Student: Which surface of the target does the binder cover?

Tutor: The target is the ATP-dependent Clp protease adaptor ClpS from an Ignavibacteriota bacterium. The binder, a 64-residue minibinder, lays two helices over one face of a target helix and the strand beside it. All structures and outcomes here are computed, not measured.

Student: The target sequence is: MTHVPLQKPKQYEQTDTDVLIEQPARVILFNDEIHSFDEVLGQILKATGCDTSKAETLTWEVHTSGKAMVFEGQMDNCLTVSHILEEIALNTQIEV

The starting binder is: SEREREARALLREAERHLRKAFEQGNEELAEQVLAVYERRLGEEMDNPRLLRELRRIFERLRAQ

Computed backbone of the complex, before any changes:
Amino acid sequence: MTHVPLQKPKQYEQTDTDVLIEQPARVILFNDEIHSFDEVLGQILKATGCDTSKAETLTWEVHTSGKAMVFEGQMDNCLTVSHILEEIALNTQIEV
Amino acid sequence: SEREREARALLREAERHLRKAFEQGNEELAEQVLAVYERRLGEEMDNPRLLRELRRIFERLRAQ
Repeated sequence: MTHVPLQKPKQYEQTDTDVLIEQPARVILFNDEIHSFDEVLGQILKATGCDTSKAETLTWEVHTSGKAMVFEGQMDNCLTVSHILEEIALNTQIEV
Repeated sequence: SEREREARALLREAERHLRKAFEQGNEELAEQVLAVYERRLGEEMDNPRLLRELRRIFERLRAQ
């Protein structure tokens, strides 16, 4: 067996795959005073496919903190998640 | 047609996200958004006319 090299700095993020690697994007959902808890919960489930417990936690965070990060992933997926959330006029923003 | 309406909806959606990105001063976000919608309009919808319009919208927003 060979020895284990000590090269785990950020080279993994910026090496041969750097051309294809983009930092994950994030979908932020903002609170409003129009939608009920159940409406927001349902739309988070629909948009992200997370389990109900996670969706409940996120829904409470949106309500109590004014916003929450509800999804993290590739930009194409973030845009789809944002679109689904905005189908019922929720407010979102994408961060990179 | 329904396919043309879908392509126009994608264009409106793209412009909305691009405006938000440029309002944040975030050109990296704007470029990533553009790349996704270029693929959707060009490859998935095969609509070169709206693809060109998307690119014009992007340049207009960048210049503001």

We compare each mutant with the baseline, the best design so far. Binder Q32, in helix 2, rests against target M75. What does Q32→E do?

Tutor: Predicted affinity is lower. E32 still touches M75, but binder E28 loses target V96. The shape hardly changes, so the likely cost is a negative charge beside a nonpolar methionine.

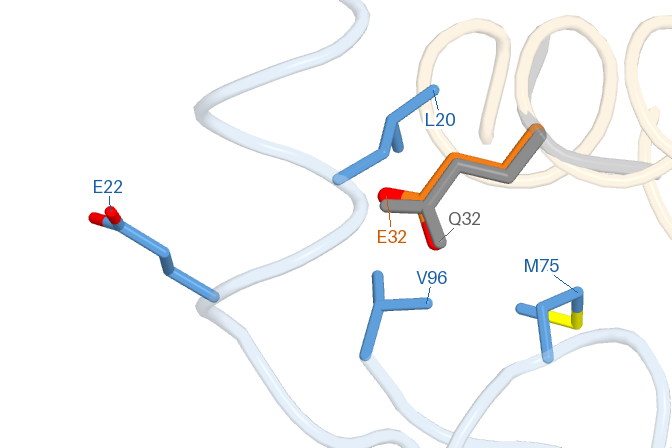
Q32→E near target M75 and V96, with the old side chain gray, the new one orange and target residues blue, as in every close-up. Each close-up shows one of several predicted models, with close polar atoms joined by dashes; the text goes by what most predictions agree on, which may be fewer bonds.

Student: What about Q32→I, a nonpolar side chain at that same M75 contact?

Tutor: This also lowers predicted affinity. I32 touches target M75 and L20, and some contacts form elsewhere, but binder E28 and L29 lose V96, and binder V36 loses M75. The branched side chain may disturb how helix 2 sits.

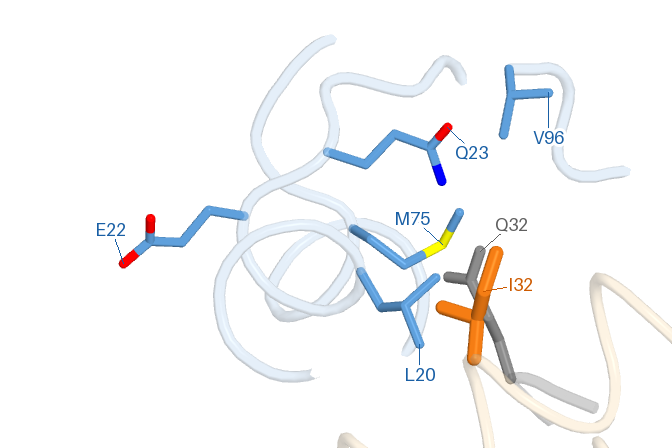
Q32→I with target L20, M75 and V96.

Student: In helix 1, binder E13 lies against target H83 and hydrogen bonds to it. How does E13→A fare?

Tutor: The mutant has lower predicted affinity. A13 keeps no steady contact with the target, probably because a methyl group is too short to reach the histidine.

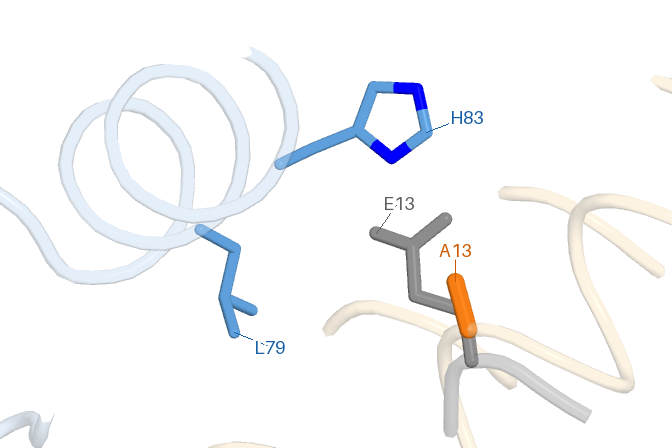
E13→A with target L79 and H83.

Student: Binder K20 forms a salt bridge with target E86 and a hydrogen bond to the backbone of target T92. What happens with K20→R?

Tutor: Predicted affinity is higher, and this mutant becomes the baseline. R20 keeps the salt bridge, although the T92 bond goes, as does the contact between binder Q24 and target Q93. Arginine's flat guanidinium group may pair with the carboxylate better than lysine's amine does.

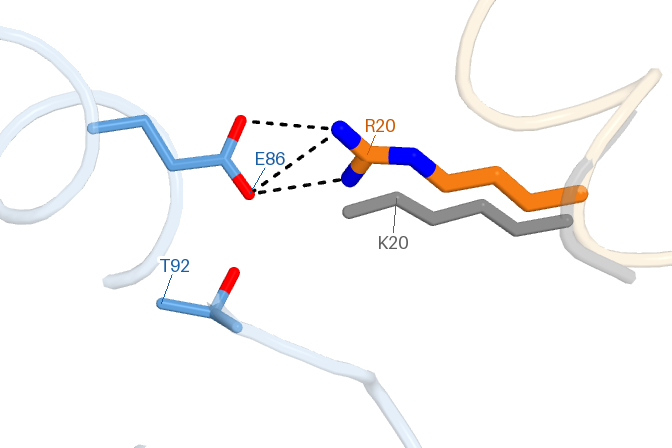
K20→R with target E86 and T92.

Student: Binder V36, in helix 2, nestles among target M75, D76 and L79. What about V36→Y?

Tutor: Predicted affinity is far lower, and the binder's placement becomes too uncertain to read contacts from. A tyrosine ring probably cannot fit where valine sits so close to the target helix.

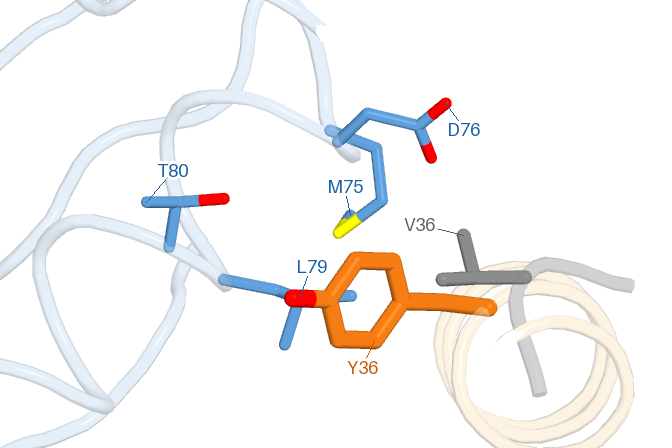
V36→Y with target M75, D76, L79 and T80.

Student: Binder R40 makes a salt bridge with target D76 and hydrogen bonds to the D76 backbone and to T80. What follows from R40→M?

Tutor: A large fall in predicted affinity. The binder adopts a different pose, in which M40 has no lasting target contact. Methionine is long but lacks arginine's charge and hydrogen bond donors, which suggests that those polar links hold this end in place.

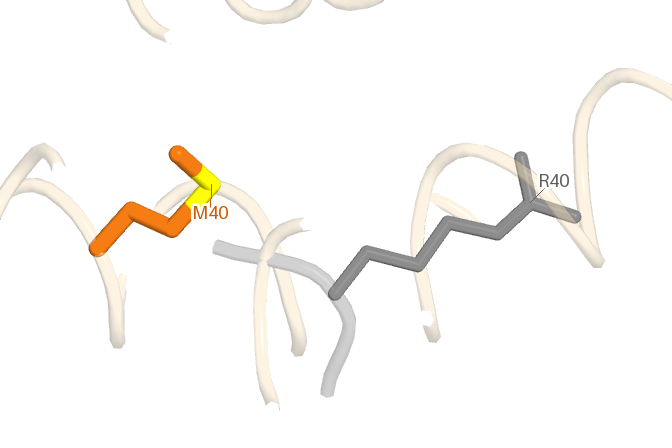
R40→M, with the old binder laid onto the new pose and no target residue close enough to draw.

Student: Back at binder R20, which pairs with target E86, what does R20→L give?

Tutor: Lower predicted affinity. L20 of the binder makes no steady target contact, and a regained hydrogen bond from binder E13 to H83 does not compensate. Taken with lysine and arginine, this points to a need for a long, positive side chain facing E86.

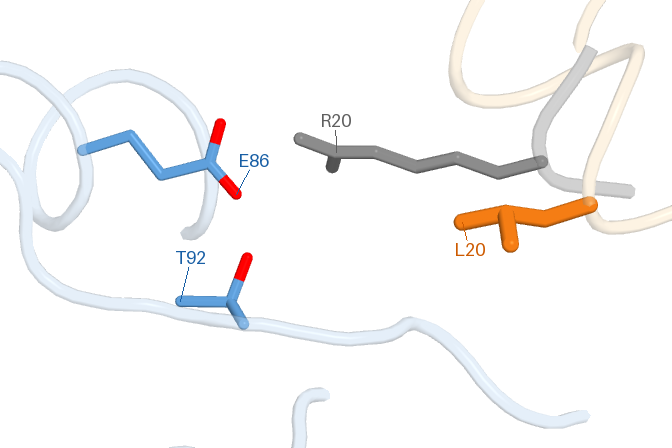
R20→L with target E86 and T92.

Student: Binder E28 touches V96, the target's last residue. How does E28→Q compare?

Tutor: Predicted affinity is about the same, so the baseline stays. Q28 keeps the V96 contact and adds a hydrogen bond to target Q23. The charge seems dispensable here, and the extra bond brings no evident gain.

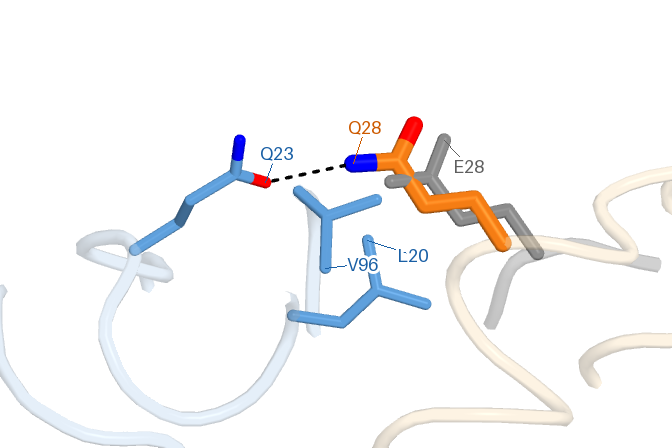
E28→Q with target L20, Q23 and V96.

Student: Binder L34 is in helix 2 but has no steady contact with the target. What about L34→V?

Tutor: It leaves predicted affinity essentially unchanged. V34 does not engage the target either, which is presumably why the smaller side chain is tolerated.

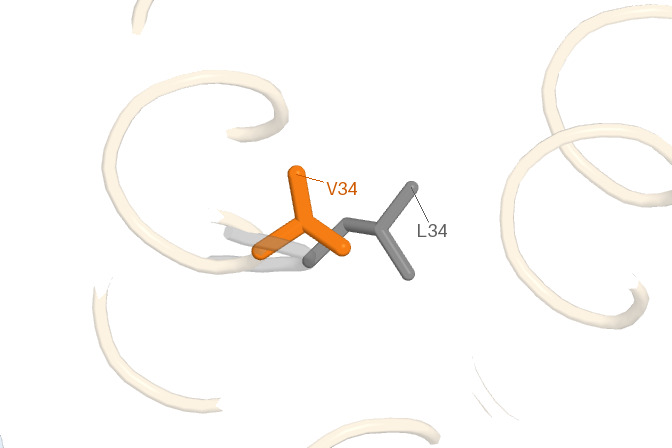
L34→V, with no target residue close enough to draw.

Student: Consider binder V36 again, against target M75, D76 and L79. What does V36→N do?

Tutor: Predicted affinity drops sharply. N36 hydrogen bonds to D76 and touches L79, but no longer meets M75. Binder L29 also loses M75, R40 loses its bond to the D76 backbone, and E13 leaves H83. Asparagine is near valine in size, so its polarity probably suits this largely nonpolar spot poorly.

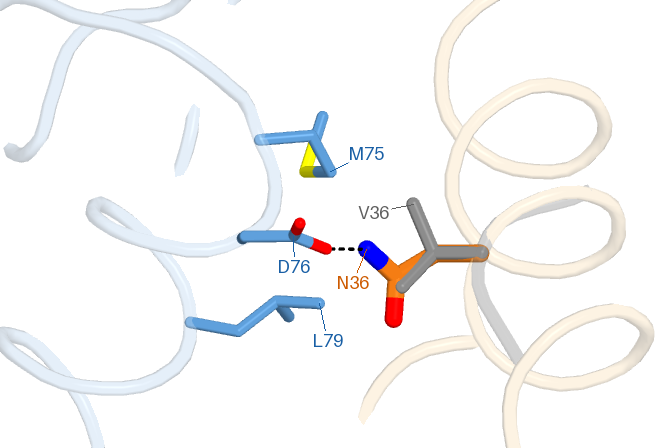
V36→N with target M75, D76 and L79, the old binder laid onto the new pose.

Student: In the current baseline, binder E13 touches target H83 without the hydrogen bond. What happens with E13→K?

Tutor: Predicted affinity is much lower. K13 still touches H83, so the contacts do not explain it. One possibility is that a positive charge is unwelcome beside the histidine and the binder's own R16.

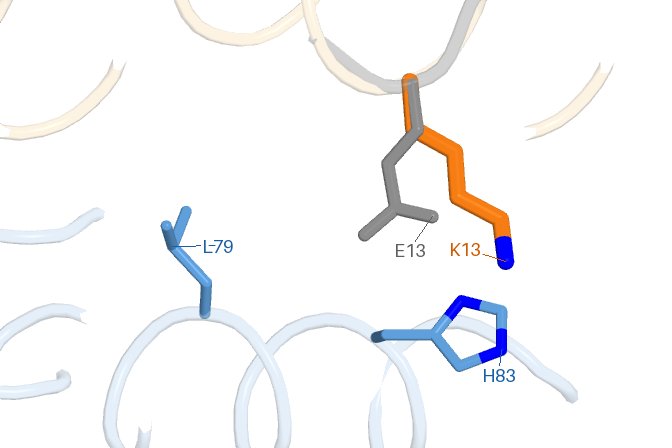
E13→K with target L79 and H83.

Student: Binder Y37 leans on target L79. And Y37→E?

Tutor: This mutant's predicted affinity is far lower, with no reliable arrangement of the complex. The edit replaces an aromatic ring with a carboxylate, which probably both uncovers the leucine and puts a charge next to it.

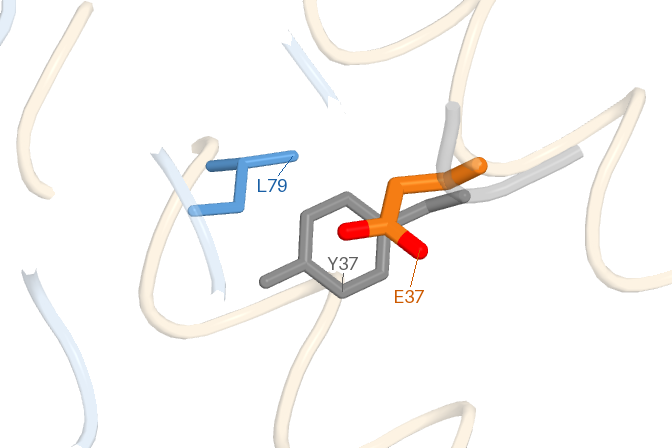
Y37→E with target L79.

Student: Binder L29 sits against target M75, I94 and V96. What comes of L29→N?

Tutor: Predicted affinity falls steeply. N29 hydrogen bonds to the I94 backbone and still touches V96, but loses the close packing with M75 and I94. New hydrogen bonds elsewhere, from binder E13 and Q24, do not rescue it. This hydrophobic cluster appears to need a hydrophobic partner.

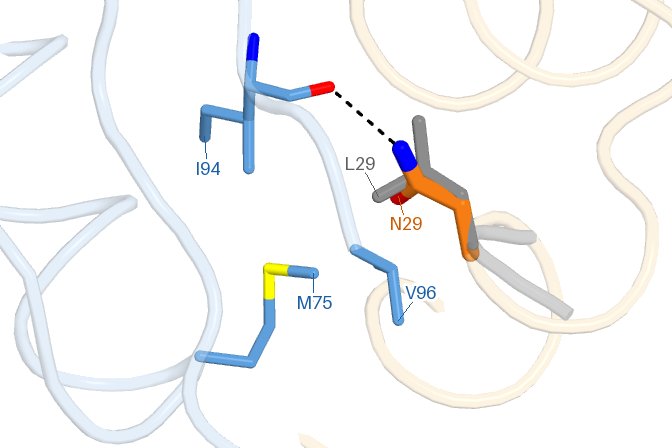
L29→N with target M75, I94 and V96.

Student: What about V36→I, which adds one carbon to the binder valine lying against target M75, D76 and L79?

Tutor: Even that makes predicted affinity far lower. I36 touches the same residues, while binder E28 loses V96 and E13 regains its bond to H83. Those changes hardly account for so large a drop. With tyrosine and asparagine also faring badly, I infer a tight space that selects for both size and nonpolar character.

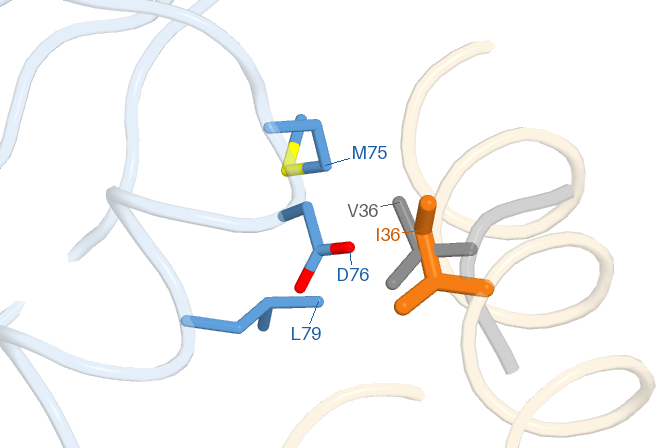
V36→I with target M75, D76 and L79.

Student: Binder V33 only grazes target M75 and L79. How does V33→Q turn out?

Tutor: There is no real change in predicted affinity, and the baseline stands. Q33 makes fuller contact with both residues, and binder E13 and Q24 gain contacts, while E28 loses V96. The added reach may be offset by bringing a polar amide onto a nonpolar surface.

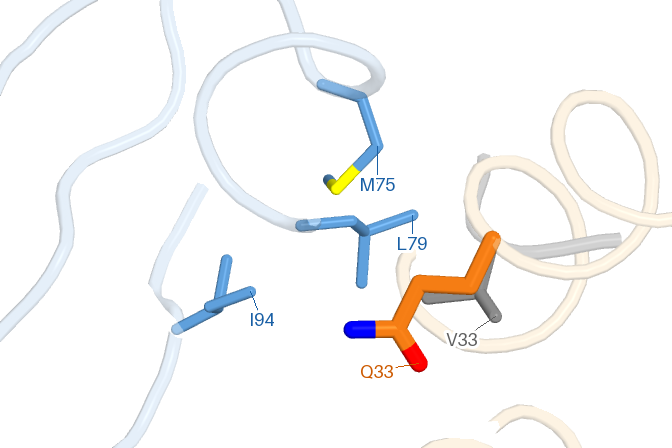
V33→Q with target M75, L79 and I94.

Student: Returning to binder Q32 and its contact with target M75, what does Q32→R do?

Tutor: Predicted affinity goes down. R32 hydrogen bonds to the backbone of target L20, Q23 and P24 and touches M75 and V96, while binder A35 and R39 also meet the target's N-terminal stretch. However, binder R40 loses its T80 bond and E13 loses H83. Engaging that stretch may pull the binder off its main site, so more contacts need not mean a better design.

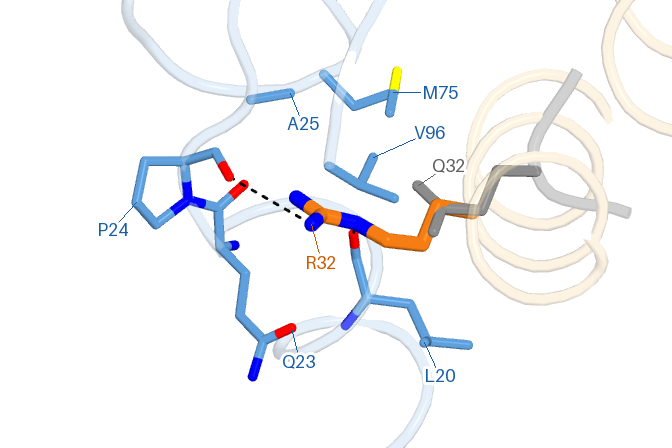
Q32→R with target L20, Q23, P24, M75 and V96.

Student: Binder H17, in helix 1, touches target L79. What is the result of H17→F?

Tutor: Predicted affinity is higher, so this mutant is the new baseline, carrying R20 with it. F17 contacts target S82 as well as L79, and binder V33 now settles against L79. A nonpolar ring probably covers the leucine better than a polar imidazole does.

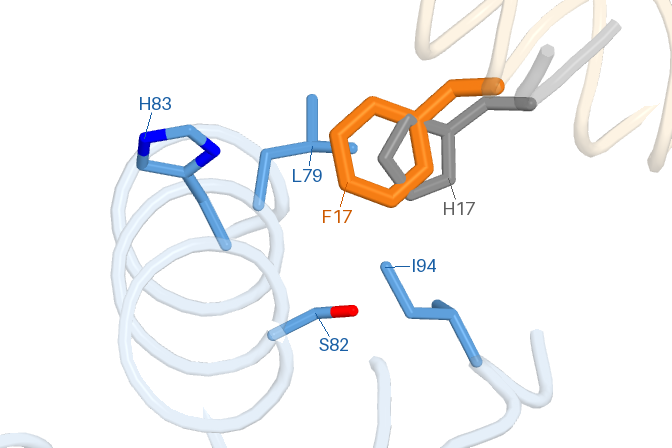
H17→F with target L79, S82, H83 and I94.

Student: Binder E13 still lies against target H83. What about E13→T?

Tutor: Predicted affinity holds about level, and the baseline keeps E13. T13 retains the H83 contact, so a negative charge seems unnecessary. Alongside alanine and lysine, tested on earlier baselines, this suggests that the position should reach H83 without being positive.

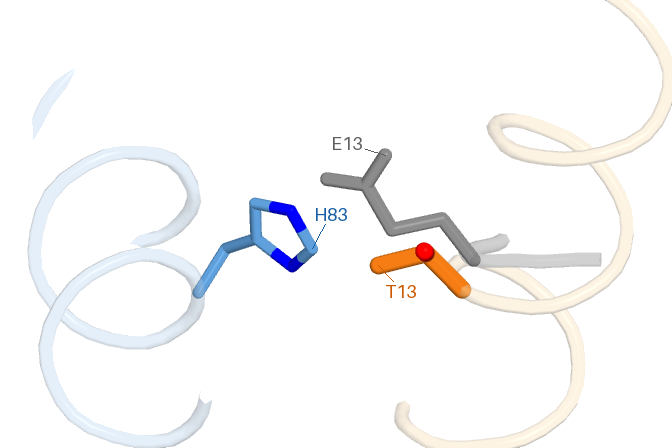
E13→T with target H83.

Student: Which design is best overall?

Tutor: The one carrying H17→F/K20→R. Its predicted affinity is far higher than that of the start, and its interface is modelled with confidence. Its sequence is: SEREREARALLREAERFLRRAFEQGNEELAEQVLAVYERRLGEEMDNPRLLRELRRIFERLRAQ

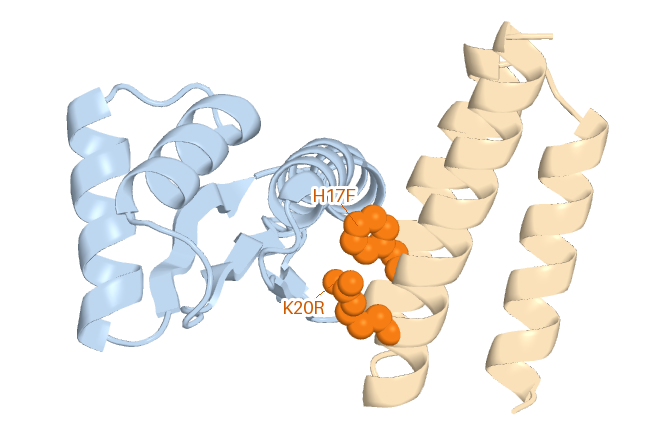
The whole final complex, with the target pale blue, the binder pale orange and the side chains that differ from the start as orange spheres.

Student: So what does this target want from a binder?

Tutor: The predictions favor a close nonpolar fit over target M75, L79, I94 and V96, with positive charges on either side. On the binder, that means leucine at 29, valine at 36 and aromatic rings at 17 and 37. Arginine at 20 pairs with target E86, and arginine at 40 holds D76 and T80. Binder R16 and R39 also form salt bridges with E86 and D76, respectively, in the final model, though neither is tested by an edit.

Around that core, the predictions favor glutamine at binder position 32 and glutamate or threonine at 13, while 28, 33 and 34 each tolerate the substitution tried. They argue against anything larger or more polar at 36, a polar residue at 29, an acid at 37, alanine or lysine at 13, and removing the positive charge at 20 or 40. Extra hydrogen bonds are not predicted to repay the loss of the nonpolar fit.